Interviewer: The target is a PadR family transcriptional regulator from Paenibacillus: MLWIDGKARVEIKILGYQYEVIEEWYDDWLTVQIIAQDQNGFQWKAISPSMMTSELKSLRDWLISVRDNQMTWKFAAFMDPEIEVSYIEEGQIELSLSHAFYPHKLIKLDQGEYEKKFIISSTKEVLQEKIEEIDEMLKKFPERCSRYNN

The starting design is an 84-residue minibinder: SKLQDLMKKLLELKLEAVELVPGEEAEDLAKKIEDAIDEDKVDADVFEDLVMESRRIYFDSLPKDERIEIYKKELDVIEEIKNQ

Predicted structure:
Amino acid sequence: MLWIDGKARVEIKILGYQYEVIEEWYDDWLTVQIIAQDQNGFQWKAISPSMMTSELKSLRDWLISVRDNQMTWKFAAFMDPEIEVSYIEEGQIELSLSHAFYPHKLIKLDQGEYEKKFIISSTKEVLQEKIEEIDEMLKKFPERCSRYNN
Amino acid sequence: SKLQDLMKKLLELKLEAVELVPGEEAEDLAKKIEDAIDEDKVDADVFEDLVMESRRIYFDSLPKDERIEIYKKELDVIEEIKNQ
Repeated sequence: MLWIDGKARVEIKILGYQYEVIEEWYDDWLTVQIIAQDQNGFQWKAISPSMMTSELKSLRDWLISVRDNQMTWKFAAFMDPEIEVSYIEEGQIELSLSHAFYPHKLIKLDQGEYEKKFIISSTKEVLQEKIEEIDEMLKKFPERCSRYNN
Repeated sequence: SKLQDLMKKLLELKLEAVELVPGEEAEDLAKKIEDAIDEDKVDADVFEDLVMESRRIYFDSLPKDERIEIYKKELDVIEEIKNQ
């Protein structure tokens, strides 16, 4: 799933489930890979179990709410903040990468800045593309334990 | 109102989590959350910012099993707020 901000970009891939066997919905973590490039062409890659299948579904639902002008919260509410997606204004959303997804080689020179932010065009076409890509991810890595099924 | 009660309930849960985190930044955030709870009416933008900041601050300090327990308590409240 490719997120574009001018020359900057973030590719987000689901590599698989973190755990082969789970018992509870809160164990259903996905191994997420990012491949990112900033406006200056600096590239980095990282892998972290940063979201659950239920949260990938919630991101999809949040993107639909933005597309349809029915948003009730200004951000996708993930448990862990390593990837954040938030609303800025009509036509713009923000993607933030932090912690495991931050390029740690830069920390020594930039004290106090621990996140990379990307401003993403959120036209209906771009949002629809993201929604469809998430649908394909959920087909490949479906929820294995629903929160509402015991 | 019911929405205000739910918002304050979520902020109380966030305050409990933030109070587990040592340091001045966590103490300052805990004070902001306490002040928001004490208001007659919590502003929606202030509420959302506090929720985001609290999550970021305890991610570095709390192990995953503790963060899961916090999330389990909060999720029903979050869903009720979204349905308002």

Where do they meet?

Designer: The binder's third and fourth helices lie across the target's stretch from Trp73 to Glu84, also reaching its Trp25, Tyr26, Trp29, His99 and Arg147. All structures and effects on binding here are computed predictions, not measurements. Each mutant is compared with the parent, the best binder so far.

Interviewer: Take methionine 52 to lysine in helix 3, where the binder rests against the target's Phe75. What happens?

Designer: Predicted affinity is essentially unchanged, and the parent stays. Lysine still touches Phe75 and hydrogen bonds to the target's Ser86, so its long carbon chain probably substitutes for methionine. Elsewhere, salt bridges are both gained and lost.

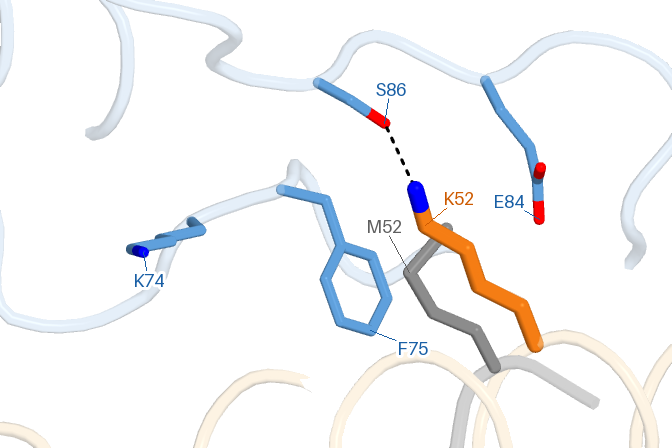
Methionine 52 to lysine near the target's Phe75 and Ser86, with the old side chain gray, the new one orange and target residues blue. In every panel, a dashed line is a polar contact in that particular model; a bond that most other predictions lack is treated as absent in the text.

Interviewer: On the same helix, Glu48 lies against the target's Trp73 and Lys74. What about glutamate 48 to glutamine?

Designer: Predicted affinity rises, making this the parent. Glutamine keeps the Trp73 contact and hydrogen bonds to the target's backbone at Thr72 and Lys74. Its amide can donate hydrogen bonds, which a charged carboxylate cannot, and that likely explains the gain.

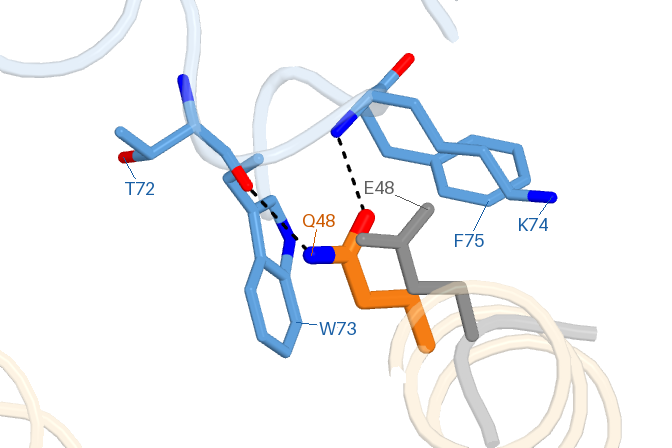
Glutamate 48 to glutamine, with the target's Thr72, Trp73 and Lys74.

Interviewer: And arginine 55 to leucine? That helix 3 arginine hydrogen bonds to the backbone of the target's Phe78.

Designer: Predicted affinity falls sharply. Leucine nestles against the target's Met79 and Pro81 but cannot make the backbone bond, and the binder's Gln48 loses its bonds too. Hydrophobic contact seems a poor replacement for this polar anchor.

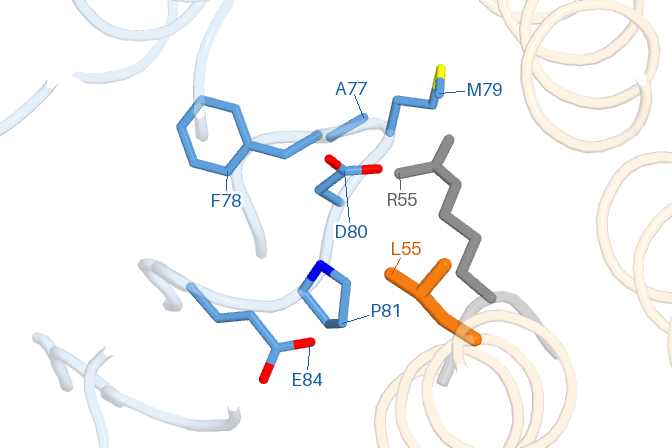
Arginine 55 to leucine, with the target's Phe78, Met79 and Pro81.

Interviewer: In helix 4, Arg67 touches the target's Met79 and pairs with its Asp80, while Asp76 pairs with its Arg147. Suppose we combine arginine 67 to phenylalanine with aspartate 76 to glutamate.

Designer: There is a large fall in predicted affinity. The binder has no reliable placement, so new contacts cannot be read. Phenylalanine cannot form a salt bridge, a plausible cause, but either mutation could be responsible.

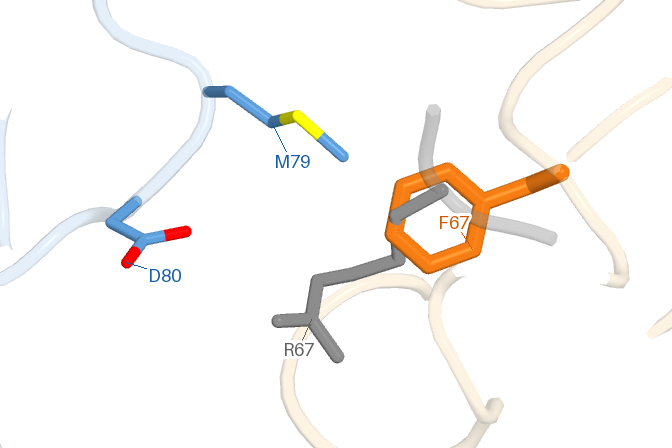
Arginine 67 to phenylalanine, with the target's Met79 and Asp80.

Interviewer: What about arginine 67 to glutamate with isoleucine 68 to leucine? The isoleucine sits against the target's Tyr26 and Met79.

Designer: Predicted affinity falls steeply. Leucine keeps those partners, while glutamate puts a negative charge beside the target's Asp80. Repulsion in place of a salt bridge is the likelier cause, though the mutations are not separated.

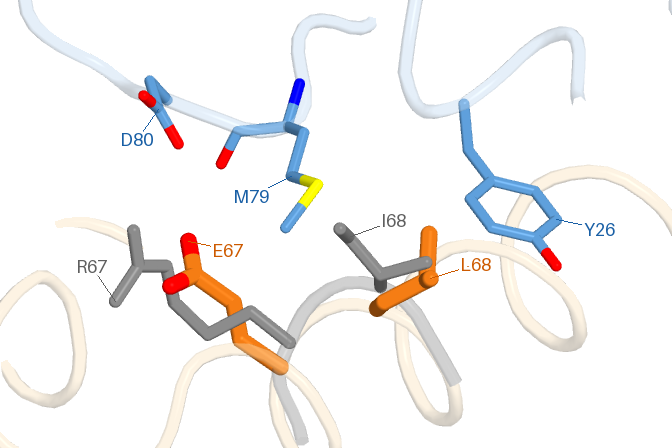
Arginine 67 to glutamate and isoleucine 68 to leucine, with the target's Tyr26, Met79 and Asp80.

Interviewer: Asp45 in helix 3 grazes the target's Lys74, and Lys64 in helix 4 leans on its Trp29. How do aspartate 45 to glutamate and lysine 64 to arginine fare?

Designer: Together they make predicted affinity rise, and both pass into the new parent. Glu45 has no lasting target contact. Arg64 stays on Trp29 and hydrogen bonds to the target's Gln18, Tyr19 and Pro49 backbone. Its broad guanidinium group suits such a network, but the credit belongs to the pair.

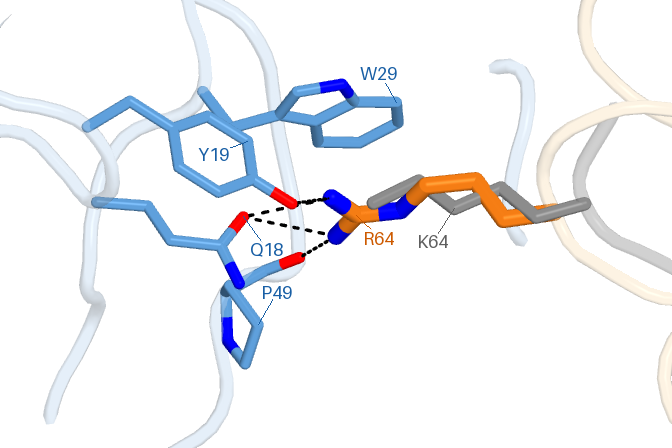
Lysine 64 to arginine, with the target's Gln18, Tyr19, Trp29 and Pro49.

Interviewer: In this parent, Asp60 of helix 3 only brushes the target's His99. What does aspartate 60 to asparagine do?

Designer: Predicted affinity falls, so aspartate stays. Asparagine brushes His99 in the same way, and the binder's Arg55 slips off the target's Met79. The local contacts do not explain the result.

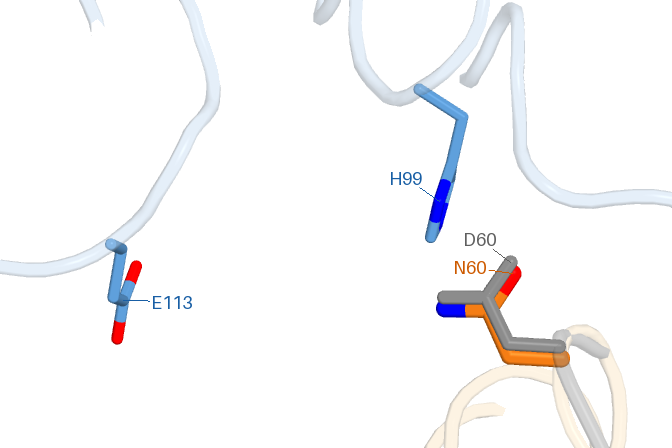
Aspartate 60 to asparagine, with the target's His99 and Glu113.

Interviewer: Consider arginine 55 to methionine with phenylalanine 59 to methionine. Arg55 meets the target's Phe78 backbone and Met79, while Phe59, a turn along, covers its Asp80, Pro81, Glu82 and His99.

Designer: That brings a steep fall in predicted affinity. Met55 shifts to the target's Phe75 and Ala77 without the backbone bond, and Met59 keeps only Pro81. Losing either the polar anchor or the ring's broad surface could account for it.

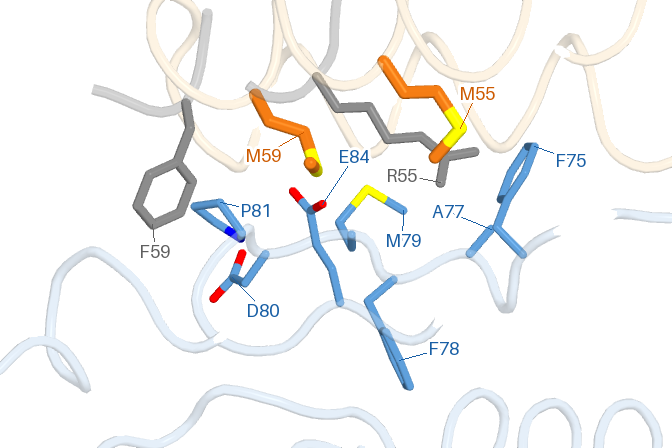
Arginine 55 and phenylalanine 59 each to methionine, with the target's Phe75, Ala77, Phe78 and Pro81.

Interviewer: Arg56 in helix 3 touches the target's Pro81 and pairs with its Glu84. Lys72 in helix 4 lies on its Trp25 and Tyr26. What about arginine 56 to serine plus lysine 72 to serine?

Designer: Predicted affinity falls a long way. Ser56 just skims the target's Pro81 and His99, and Ser72 leaves the aromatic rings, making a backbone hydrogen bond to its Arg147. Serine is probably too short at one or both positions.

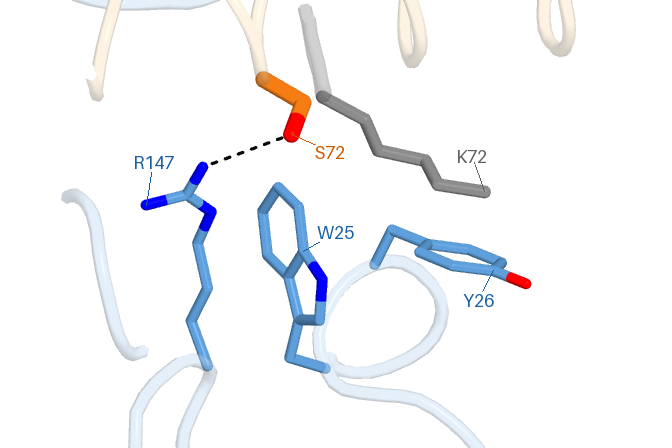
Lysine 72 to serine, with the target's Trp25, Tyr26 and Arg147.

Interviewer: And phenylalanine 59 to glutamine with arginine 64 to lysine? That alters the ring over the target's Pro81 loop and the arginine bonded to its Gln18, Tyr19 and Pro49.

Designer: The fall in predicted affinity is large. Gln59 retains only Pro81, and Lys64 touches the target's Trp29 and Met79 without arginine's hydrogen bonds. Both patches thin out, so both may contribute.

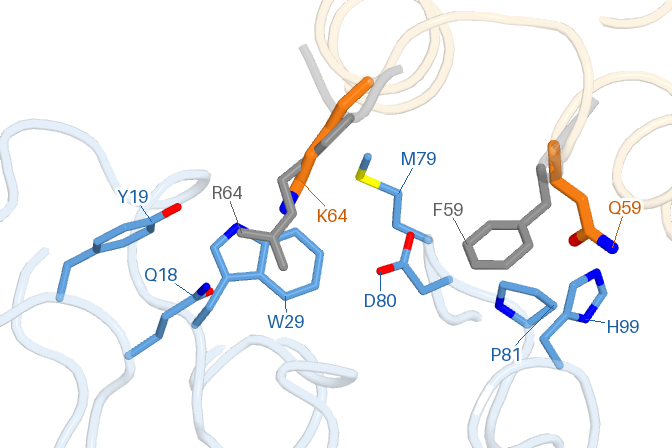
Phenylalanine 59 to glutamine and arginine 64 to lysine, with the target's Gln18, Tyr19, Trp29 and Pro81.

Interviewer: Take arginine 56 to histidine with aspartate 76 to glutamine. The arginine pairs with the target's Glu84, and the aspartate pairs with its Arg147 and hydrogen bonds to its Tyr148.

Designer: Predicted affinity falls. His56 hydrogen bonds to the target's Glu84 and His99 and touches its Pro81 and Glu115, but Gln76 finds no stable partner. Histidine's contacts apparently do not make up for the lost salt bridges.

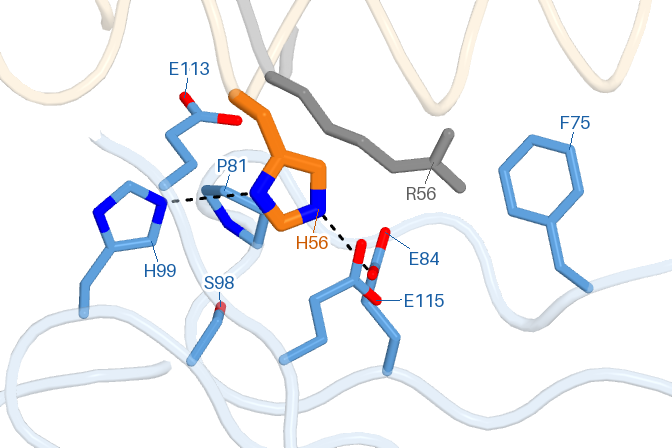
Arginine 56 to histidine, with the target's Pro81, Glu84, His99 and Glu115.

Interviewer: What about phenylalanine 59 to histidine alone, putting a different ring against the target's Asp80, Pro81, Glu82 and His99?

Designer: Predicted affinity falls heavily. Histidine hydrogen bonds to Asp80 and keeps Pro81 and His99, but loses Glu82. Despite the acidic neighbors, this spot seems to prefer a larger, nonpolar face, which suits stacking on proline.

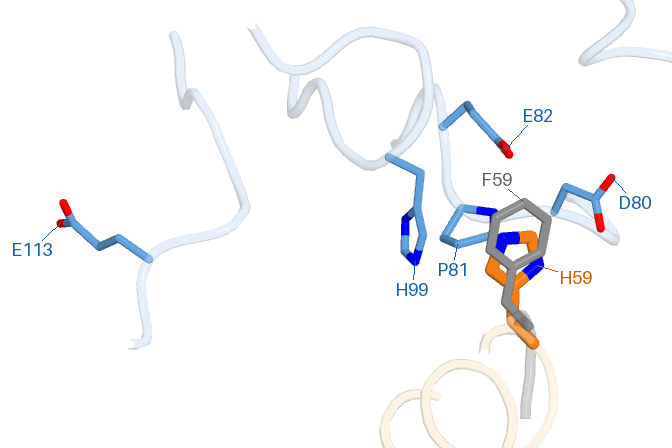
Phenylalanine 59 to histidine, with the target's Asp80, Pro81, Glu82 and His99.

Interviewer: Suppose we pair phenylalanine 59 to tryptophan, on that same loop, with lysine 72 to tyrosine, beside the target's Trp25 and Tyr26.

Designer: Predicted affinity falls far below the parent's, and the binder's position becomes uncertain. The bulkier rings may not fit, but without dependable contacts neither mutation can be singled out.

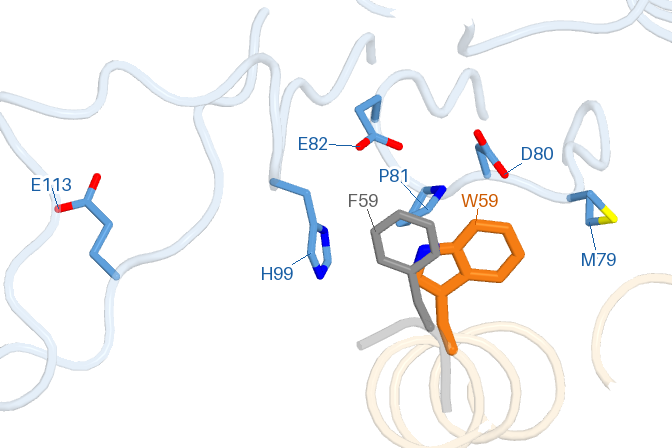
Phenylalanine 59 to tryptophan, with the target's Asp80, Pro81, Glu82 and His99.

Interviewer: And lysine 72 to arginine by itself, where lysine lies along those two target rings?

Designer: Although the charge is preserved, predicted affinity falls drastically. No trustworthy arrangement emerges, so contacts offer no explanation. Lysine's slim shape may matter. This also cautions against blaming tryptophan in the previous mutant, since changing position 72 can suffice.

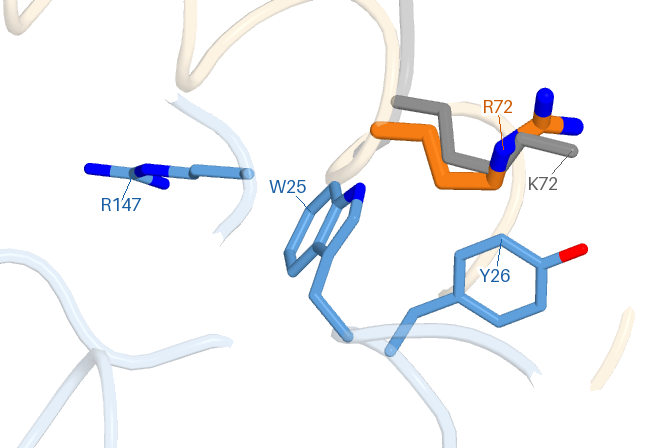
Lysine 72 to arginine, with the target's Trp25, Tyr26 and Arg147.

Interviewer: Tyr71 in helix 4 sits among the target's Trp25, Met52 and Met79 and hydrogen bonds to its Glu55. How does tyrosine 71 to tryptophan fare?

Designer: It makes predicted affinity fall. Tryptophan keeps Trp25 and Met79 and reaches the target's Ala77 and Phe78, but leaves its Met52 and Glu55. The pocket probably favors tyrosine because it supplies both a ring and a well-placed hydroxyl.

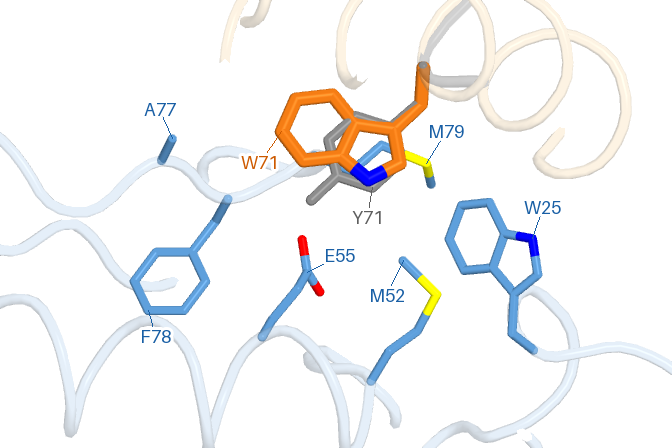
Tyrosine 71 to tryptophan, with the target's Trp25, Met52, Glu55 and Met79.

Interviewer: What about aspartate 76 to tyrosine, at the contact with the target's Arg147 and Tyr148?

Designer: Predicted affinity falls sharply. Tyrosine holds on to neither partner, and distant contacts shift as well. Losing the charge pair likely hurts. The mutant containing Gln76 loses it too and falls less, so tyrosine's bulk may add to the cost.

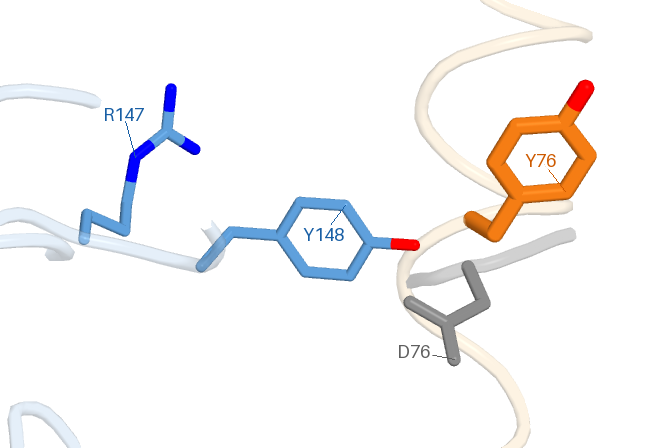
Aspartate 76 to tyrosine, with the target's Arg147 and Tyr148.

Interviewer: Consider aspartate 60 to glutamate with isoleucine 68 to glutamate. Asp60 is at the edge of the target's His99, and Ile68 now contacts its Tyr26, Trp29 and Met79.

Designer: The result is a fall in predicted affinity. Glu60 hydrogen bonds to His99 and Glu68 to Trp29, but Glu68 loses Tyr26 and approaches the target's Asp27. Placing an acid in a hydrophobic patch near another acid may outweigh the new bonds.

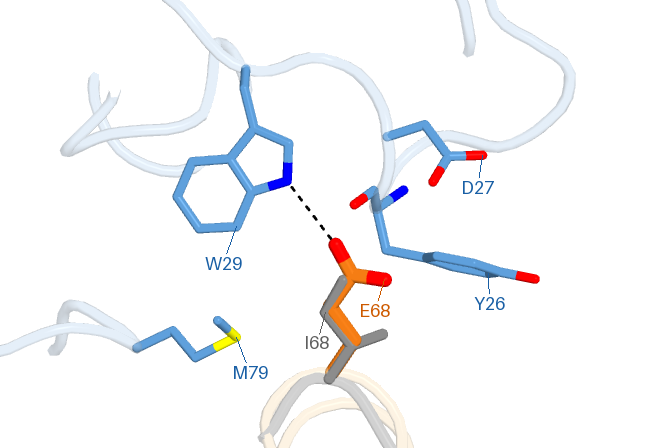
Isoleucine 68 to glutamate, with the target's Tyr26, Asp27, Trp29 and Met79.

Interviewer: And arginine 67 to lysine with isoleucine 68 to threonine? Both old residues touch the target's Met79, with the arginine also bridging to its Asp80 and the isoleucine reaching its Tyr26 and Trp29.

Designer: Predicted affinity falls steeply. Lys67 hardly reaches Met79 and makes no bridge to Asp80, while Thr68 keeps only Tyr26. Positive charge alone does not preserve the bridge, and the smaller side chains probably leave Met79 poorly covered.

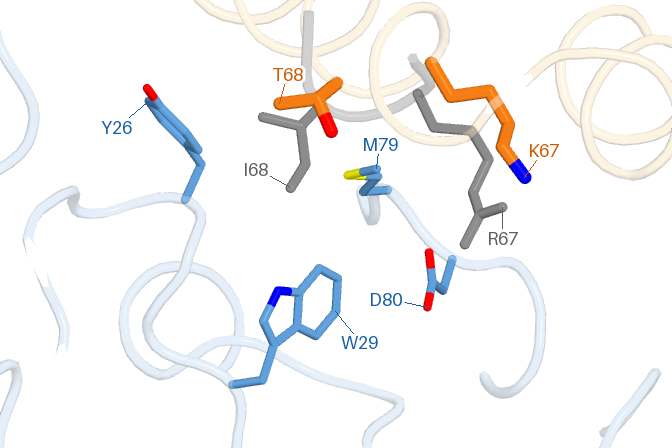
Arginine 67 to lysine and isoleucine 68 to threonine, with the target's Tyr26, Trp29, Met79 and Asp80.

Interviewer: Which design comes out best overall?

Designer: The one carrying aspartate 45 to glutamate, glutamate 48 to glutamine and lysine 64 to arginine. Its predicted affinity is far above the starting design's, and its interface is modelled with confidence.

Its sequence is: SKLQDLMKKLLELKLEAVELVPGEEAEDLAKKIEDAIDEDKVDAEVFQDLVMESRRIYFDSLPRDERIEIYKKELDVIEEIKNQ

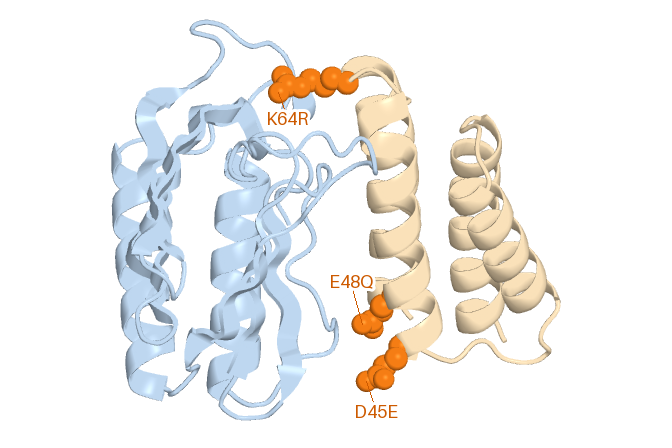
The final complex, with the target pale blue, the binder pale orange and side chains that differ from the start as orange spheres.

Interviewer: So what does this target want from a binder?

Designer: On helix 3, the predictions favor hydrogen bond donors facing the target's backbone: Gln48 for its Thr72 and Lys74, and Arg55 for its Phe78. They also favor Phe59 over its Pro81 loop. On helix 4, they favor Tyr71 reaching the target's Glu55, Lys72 along its Trp25 and Tyr26, and Asp76 opposite its Arg147.

With less certainty, because these positions change only in pairs, they favor Arg64 by the target's Gln18 and Tyr19, Arg56 and Arg67 opposite its Glu84 and Asp80, and hydrophobic Ile68 against its Met79. The binder's position 52 accepts methionine or lysine.

They disfavor acids beside the target's Asp27 or Asp80, nonpolar replacements for polar anchors, and larger rings at binder positions 71 and 76. Even lysine and arginine are not interchangeable, so the predictions favor matching each side chain's reach and shape as well as its charge.